# Designing a minibinder for a MaoC/PaaZ domain protein

The target was the MaoC/PaaZ C-terminal domain-containing protein from Bradyrhizobium.

Target sequence: MARSSQLVVVDDHTPSRALTVDDVVVGDAVEQRVSFNQEMRDAFRIVANDRAPVHDDERFSRDRGFGQPILQGLCVATRFSRLIGMYLPGEYAILEKVDLKFRRPSYLGQEIVFRVTVTRILRPMRVIKVELAAVTDLGEQLAGEAQCLMR

Starting binder: MKNVMEILDELLEQLRQEARDAYAREDIKTALEKNKKAGKEYLDILYEAIERYGPEEERPRLREYVEKRTAEVLKEAYEEAKKQ

Folding the sequences together gives this model.
């Protein structure tokens, strides 16, 4: 008999979890509230070498209709890597697929709630499928899904 | 280690149960649409299982099998729901 699903709220100091495919149920979720700062954006720019001016040039961004430079969408999405790999499914998960839709621009200092929710457990394949959401008071910044192999 | 047929049949049974649960929770029209979507999603999963675990020479036969079985599972769940 499956237990009731649980939501776990984490922060940057929360230890990771060693869950197995048998430790999760459909509806289990983890979330974290994150605000990106300049240091985080700079680190992503180094990793991605993404110098598109909409992310760095205030005038260019305003000419394109944004109030300030926008964060790279993939920079924002990096937080799903943390949630998946550390918490749900956690340390034994290998990310196999991710599909993302970028719905709204995101900005430095904006409070974003990231959530990962288990949608299917495919035990014969040792696969867990999850839904991904990043939301602000304006709505969904990102929506998506991922597929994880439990190794 | 389970053979590929066991894996496929277990996934098909999971789809069947998901389809029955949808009919138990929703009106028949809403559940039908959800189950059509689930059927497409499970078919992709079944194809992945064939690619991972199925011998190359068997894959065309296995694809035909899962296509037929997916349709049958959804039809059977629908017919069960109509009798309630």
């Amino acid at each position: 008999m499956a237990r009731s699903s649980q939501l776990v709220v984490v922060d940057d100091h929360t230890p990771s979890r060693a869950l197995t495919v048998d430790d999760v149920v459909v509806g289990d979720a983890v979330e974290q509230r994150v605000s990106f700062n300049q240091e985080m954006r700079d680190a992503f720019r180094i990793v991605a070498n993404d110098r598109a001016p909409v992310h760095d040039d205030e005038r260019f961004s305003r000419d394109r209709g944004f109030g300030q430079p926008i964060l790279q969408g993939l920079c924002v999405a990096t937080r799903f890597s943390r949630l998946i790999g550390m918490y749900l499914p956690g340390e034994y998960a290998i990310l196999e697929k991710v599909d993302l839709k970028f719905r709204r621009p995101s900005y430095l200092g904006q409070e974003i709630v990231f959530r990962v929710t288990v949608t299917r457990i495919l035990r014969p394949m040792r696969v867990i499928k999850v839904e991904l959401a990043a939301v602000t008071d304006l709505g969904e910044q990102l929506a998506g899904e991922a597929q994880c192999l439990m190794r | 280690m389970k053979n590929v047929m066991e894996i496929l049949d277990e996934l098909l049974e999971q789809l069947r149960q998901e389809a029955r649960d949808a009919y138990a929770r929703e009106d028949i029209k809403t559940a039908l649409e959800k189950n059509k979507k689930a059927g497409k999603e499970y078919l992709d999963i079944l194809y992945e299982a064939i690619e991972r675990y199925g011998p190359e020479e068997e894959r065309p036969r296995l694809r035909e099998y899962v296509e037929k079985r997916t349709a049958e599972v959804l039809k059977e769940a629908y017919e069960e729901a109509k009798k309630q």

Every structure here, and every gain, loss or tie, is a computational estimate rather than a measurement.

## Step 1: A38Y and E48W

Changing the binder's second helix with A38Y and E48W was computed to be unfavorable. E48 had formed a salt bridge with target K97 and a hydrogen bond with Q147, whereas tryptophan lay against target E96 and M125. Binder R52 lost its contact with M125, and Y38, like the alanine before it, only grazed target R120. The added bulk may have fitted poorly. The starting design remained the incumbent, the best so far.

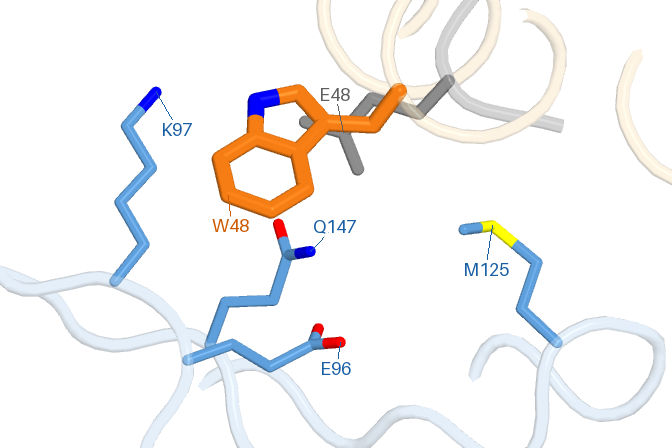
E48W near target E96, K97, M125 and Q147, with the old side chain gray, the new one orange and target residues blue. Throughout, dashed lines are the polar contacts of just the one model drawn; the text follows the consensus of the predictions, so the two can differ.

## Step 2: I45V and E48L

With I45V and E48L, the binder scored below the incumbent. Isoleucine had rested on target L122, and valine touched both L122 and M125. L48 traded the polar links to target K97 and Q147 for contact with M125, which binder L11 no longer reached. This reshuffling did not reveal which change was costly.

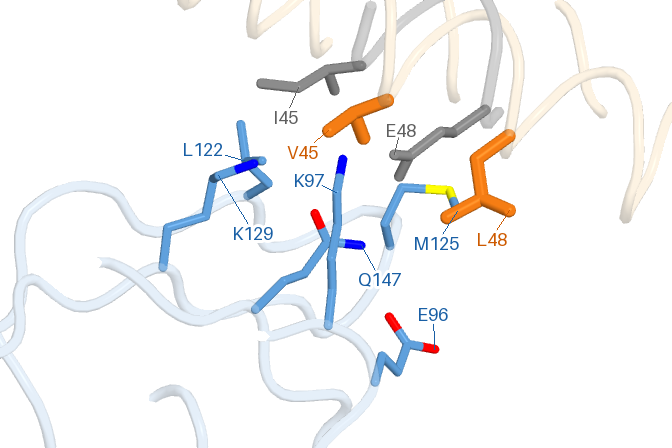
I45V and E48L near target K97, L122, M125 and Q147.

## Step 3: L11E, E41R and A49K

The predicted effect of L11E, E41R and A49K was strongly negative, and no reliable binding arrangement emerged. L11, in the first helix, had nestled against target L122, P124 and M125, while A49 touched M125. Charges probably suited this nonpolar patch poorly. E41R also put a positive side chain where a negative one had paired with target R120.

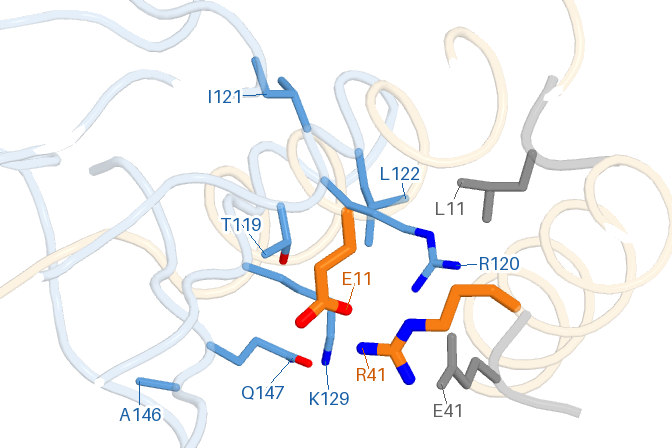
L11E and E41R laid onto the earlier design's pose, near target R120, L122 and K129.

## Step 4: I7K, E18W and E41M

Together, I7K, E18W and E41M scored far below the incumbent, leaving the binder's placement uncertain. I7 had offered a nonpolar surface to target P124, and E18 and E41 had both formed salt bridges with target R120. Leaving that arginine without its acidic partners was a plausible cause, as was the new charge at position 7.

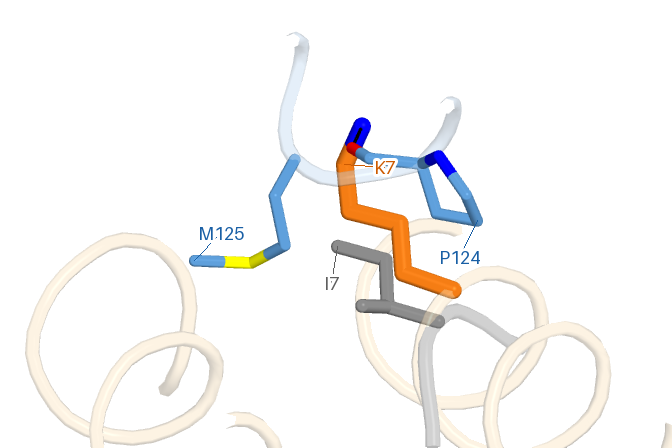
I7K beside target P124 and M125.

## Step 5: Q14D and E18D

Q14D with E18D was computed to be highly unfavorable. Q14 had hydrogen-bonded to the backbone of target I121, but D14 merely brushed P124. D18 kept its charge yet lost the salt bridge to target R120. Binder Y42 also left target L122, and E48 met M125 while approaching the like-charged E96. Aspartate was probably too short for these first-helix contacts.

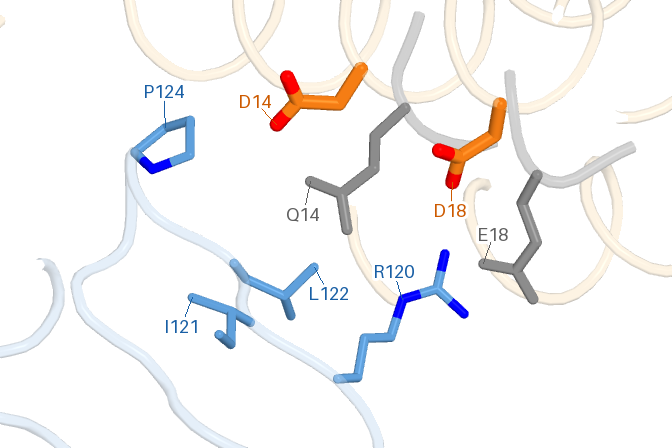
Q14D and E18D near target R120, I121, L122 and P124.

## Step 6: Y47L and E48L

The predicted effect of Y47L and E48L was neutral, and the incumbent stayed. Position 47 had no stable target contact with either residue. L48 again gave up target K97 and Q147 to lie against M125, suggesting that nonpolar contact could stand in for the glutamate's polar bonds.

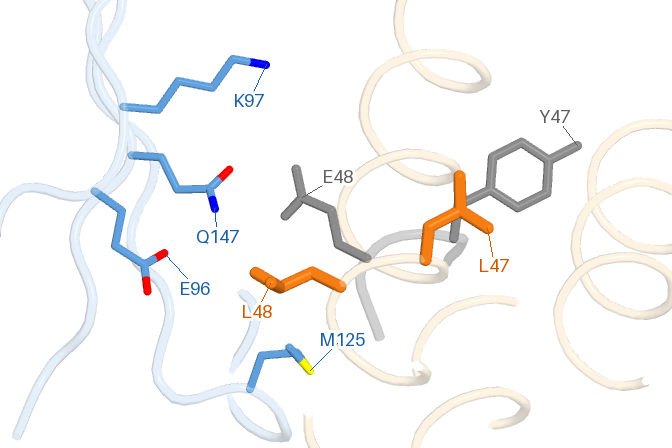
E48L and Y47L, with target E96, K97, M125 and Q147.

## Step 7: E41D, D44E and T70V

The combination of E41D, D44E and T70V scored above the incumbent and replaced it. D41 kept the salt bridge with target R120 and also settled against that residue, so a shorter acid may have fitted more snugly here. Neither position 44 nor position 70, in the third helix, held a lasting target contact before or after. No change could claim the gain alone, and all three were carried forward.

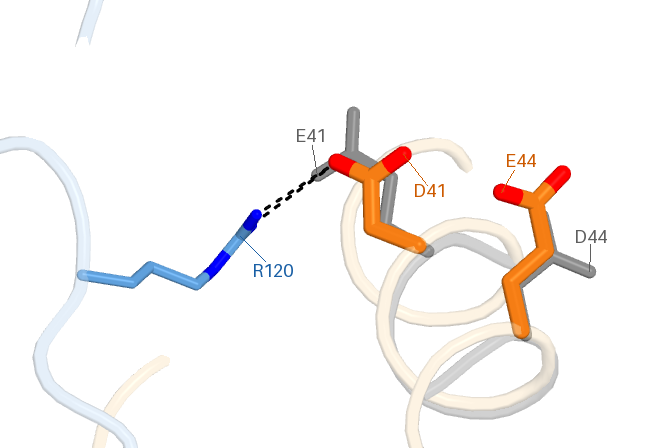
E41D and D44E, with target R120.

## Step 8: L11K, Q14A and E48K

L11K, Q14A and E48K had a strongly negative predicted effect, and the complex could not be modelled with confidence. Lysine brought a charge to the position facing target L122, P124 and M125. Alanine could not supply Q14's hydrogen bond to the target backbone, and K48 reversed the charge that had complemented target K97. Any of these could have contributed.

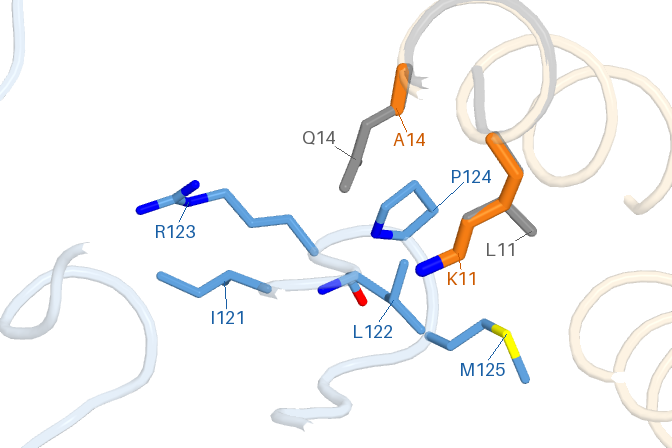
L11K and Q14A laid onto the earlier design's pose, beside target I121 through M125.

## Step 9: E10F, D41E and Y42F

A variant carrying E10F, D41E and Y42F scored level with the incumbent and was not kept. F10 leaned on target P124 as glutamate had. F42 preserved the contacts with target R120 and L122, suggesting that the ring mattered more than the hydroxyl. E41 still paired with R120, but fitted against it less closely and sat near the like-charged target E145. Binder E18 gained close contact with R120.

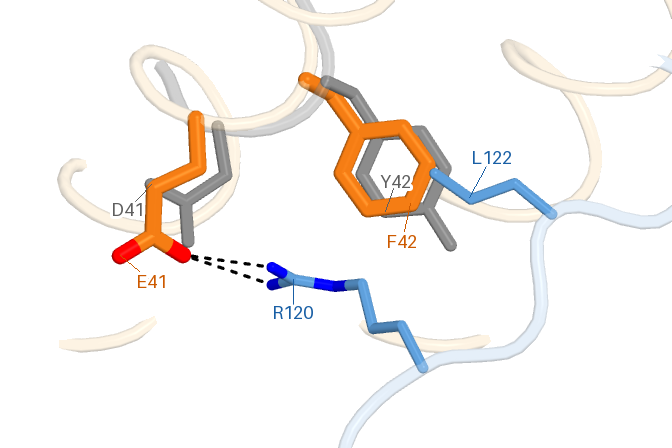
Y42F and D41E near target R120 and L122.

## Step 10: L11N, A38Y and A49E

Introducing L11N, A38Y and A49E was computed to be very unfavorable, with no dependable docking position. Polar asparagine replaced the leucine covering target L122, P124 and M125, and glutamate replaced the small alanine against M125. Both probably mismatched this greasy surface, while Y38 added bulk at a position that had only skimmed target R120.

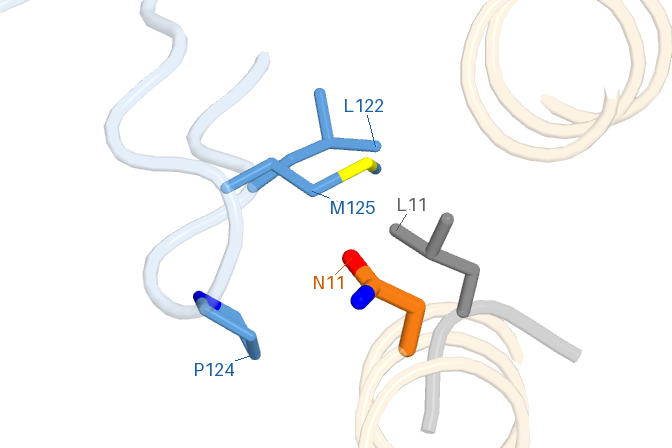
L11N beside target L122, P124 and M125.

## Step 11: Q14D, I45V and Y53G

Q14D, I45V and Y53G together scored below the incumbent. D14 again lacked the bond to target I121, V45 touched target L122 and M125, and glycine removed Y53's faint contact with P124 and M125. Binder I7 shifted from P124 to M125, which L11 left. Binder K37 gained a salt bridge with target E145, and D41 met target K129. The missing backbone bond was a likely cost, though it was not isolated.

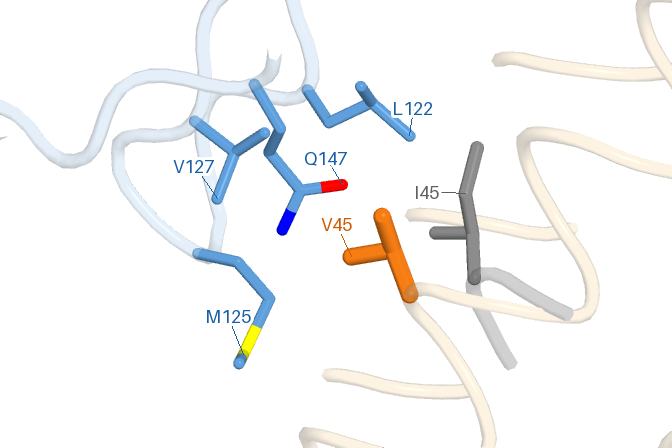
I45V near target L122, M125, V127 and Q147.

## Step 12: A38D, A49L and R52H

For A38D, A49L and R52H, the predicted effect was sharply negative, and the binder had no well-defined placement. R52 had paired with target E96 and lain along M125, roles that a shorter, mostly neutral histidine would struggle to fill. Leucine may have crowded the space A49 occupied beside M125. A38D added an acid near target R120, with unknown effect.

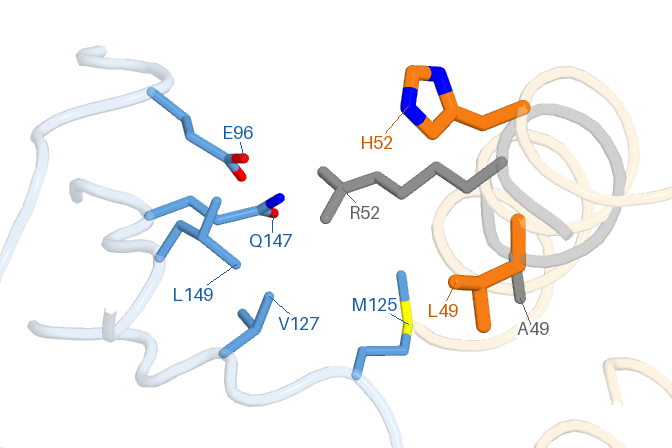
R52H and A49L laid onto the earlier design's pose, near target E96, M125 and V127.

## Step 13: Q14N, A38G and Y53F

The binder scored far below the incumbent with Q14N, A38G and Y53F. Asparagine kept an amide but only grazed target I121 and P124, losing the backbone hydrogen bond. G38 and F53 made just marginal contact with target R120 and M125, respectively, and binder D41 loosened against R120. Reach again seemed to matter at position 14, although glycine could also have weakened the second helix.

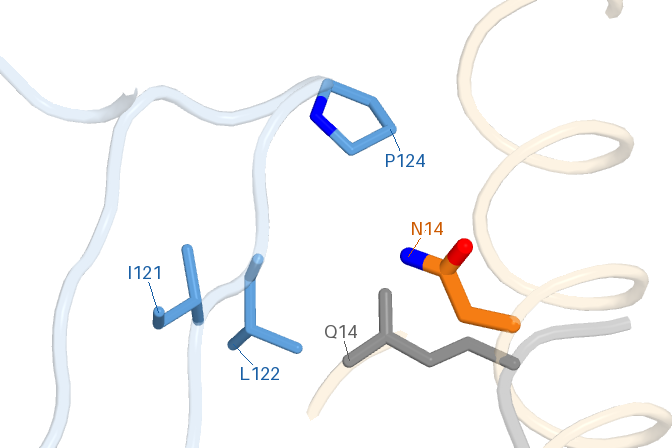
Q14N near target I121, L122 and P124.

## Step 14: E48L and Y53F

E48L with Y53F was computed to be about neutral, so the incumbent stood. Both new side chains rested on target M125, at the expense of E48's links to K97 and Q147. Target E145 gained a salt bridge with binder K37 but also had the like-charged D41 nearby. The tie suggested that Y53F was not the main liability in step 13.

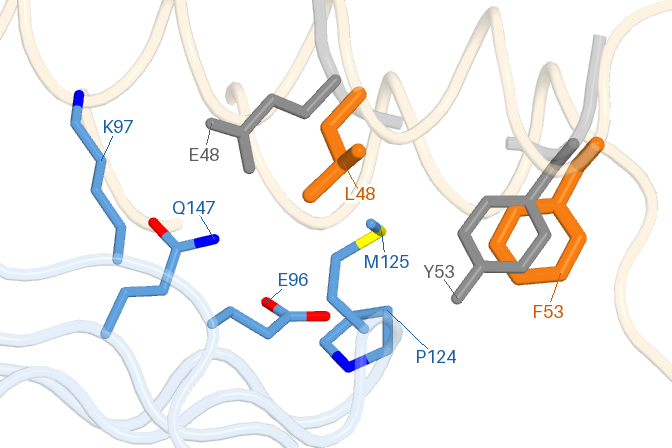
E48L and Y53F near target K97, P124, M125 and Q147.

## Step 15: I45V and L46G

Pairing I45V with L46G was computed to be favorable, and both changes entered the new incumbent. V45 touched target M125 as well as L122, while position 46 had no persistent target contact before or after. Binder Q14 gained a hydrogen bond to the backbone of target R123, and E18 drew against R120. Binder I7 moved from P124 to M125, as L11 and R52 left M125.

I45V had also appeared in lower-scoring variants, so its benefit could not be assumed. Removing the neighboring leucine may have let the helices settle differently, but the contacts did not establish this.

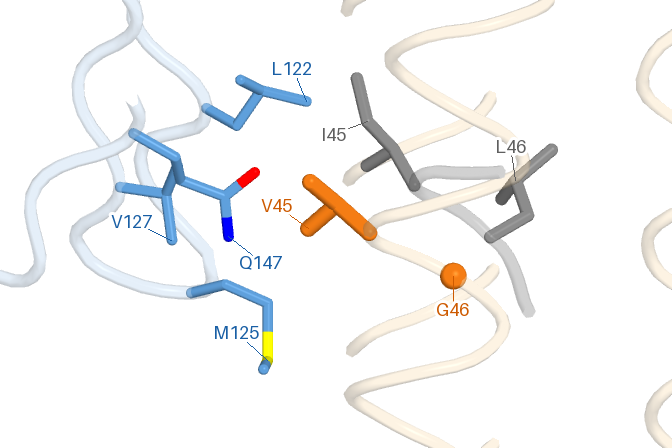
I45V and L46G, with target L122, M125, V127 and Q147.

## Step 16: A22T, K40E and K83A

A22T, K40E and K83A, one in each helix, had essentially no predicted effect and were not retained. None of these positions engaged the target consistently, before or after. Binder D41 no longer sat close to target E145, but easing that like-charge pairing brought no evident gain.

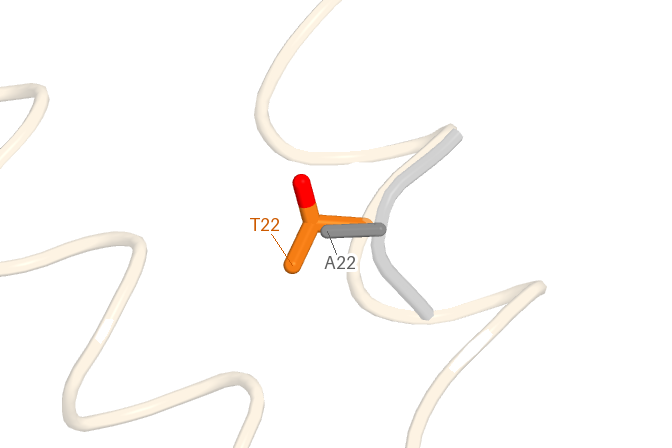
A22T, with no target residue close enough to be drawn.

## Step 17: A19S, R25A and Y65F

With A19S, R25A and Y65F, the design scored about the same as the incumbent, which was kept. Neither the old nor the new side chains made sustained target contacts, which probably explained the tolerance.

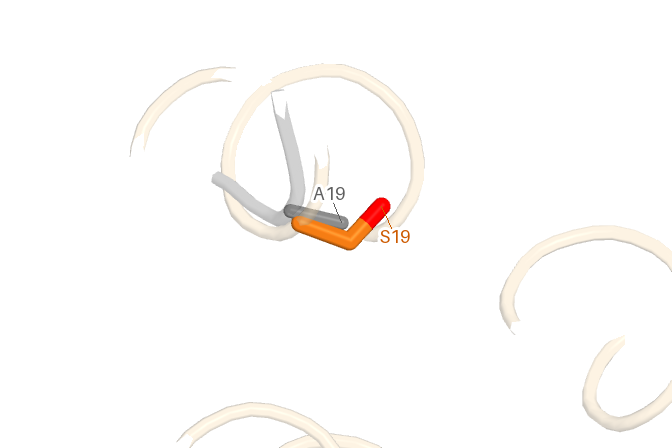
A19S, with no target residue near enough to show.

## The final design

The best design came from step 15 and carried E41D, D44E, I45V, L46G and T70V. It scored far above the start, with a confidently predicted interface.

Final binder: MKNVMEILDELLEQLRQEARDAYAREDIKTALEKNKKAGKDYLEVGYEAIERYGPEEERPRLREYVEKRVAEVLKEAYEEAKKQ

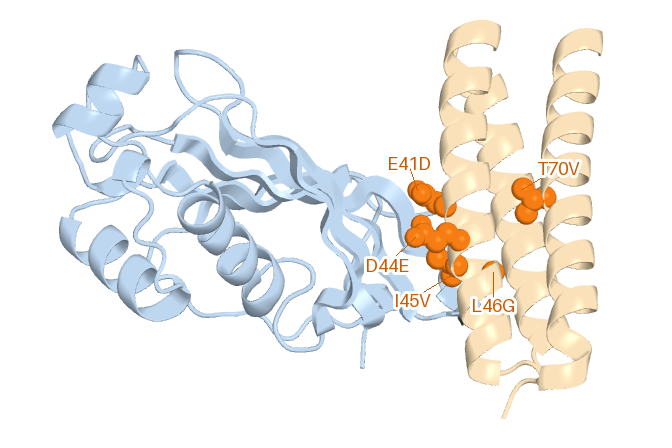
The final complex, with the target pale blue, the binder pale orange and side chains that differ from the start as orange spheres.

## What the predictions favor

The predictions favored nonpolar cover for target L122, P124 and M125, supplied in the final model by binder I7, L11, Y42, V45, A49 and Y53, with E10 also against P124. Leucine at 11 and a small side chain at 49 looked safest, and either tyrosine or phenylalanine served at 42 and 53.

Around that patch, they favored polar side chains of the right length: glutamine at 14 for the backbone of target I121 and R123, and glutamate at 18 plus an acid at 41 for target R120. Binder R52 paired with target E96, K37 with E145, and E44 with K97 and K129, although E44 had shown no stable contact when introduced. Position 48 accepted glutamate facing target K97 and Q147, or leucine facing M125.

The patterns to avoid were polar or charged residues at 11, larger residues at 49, shorter residues at 14, and loss of the acids around target R120. Each accompanied poorer predictions, but always alongside other changes, so these warnings remained inferences.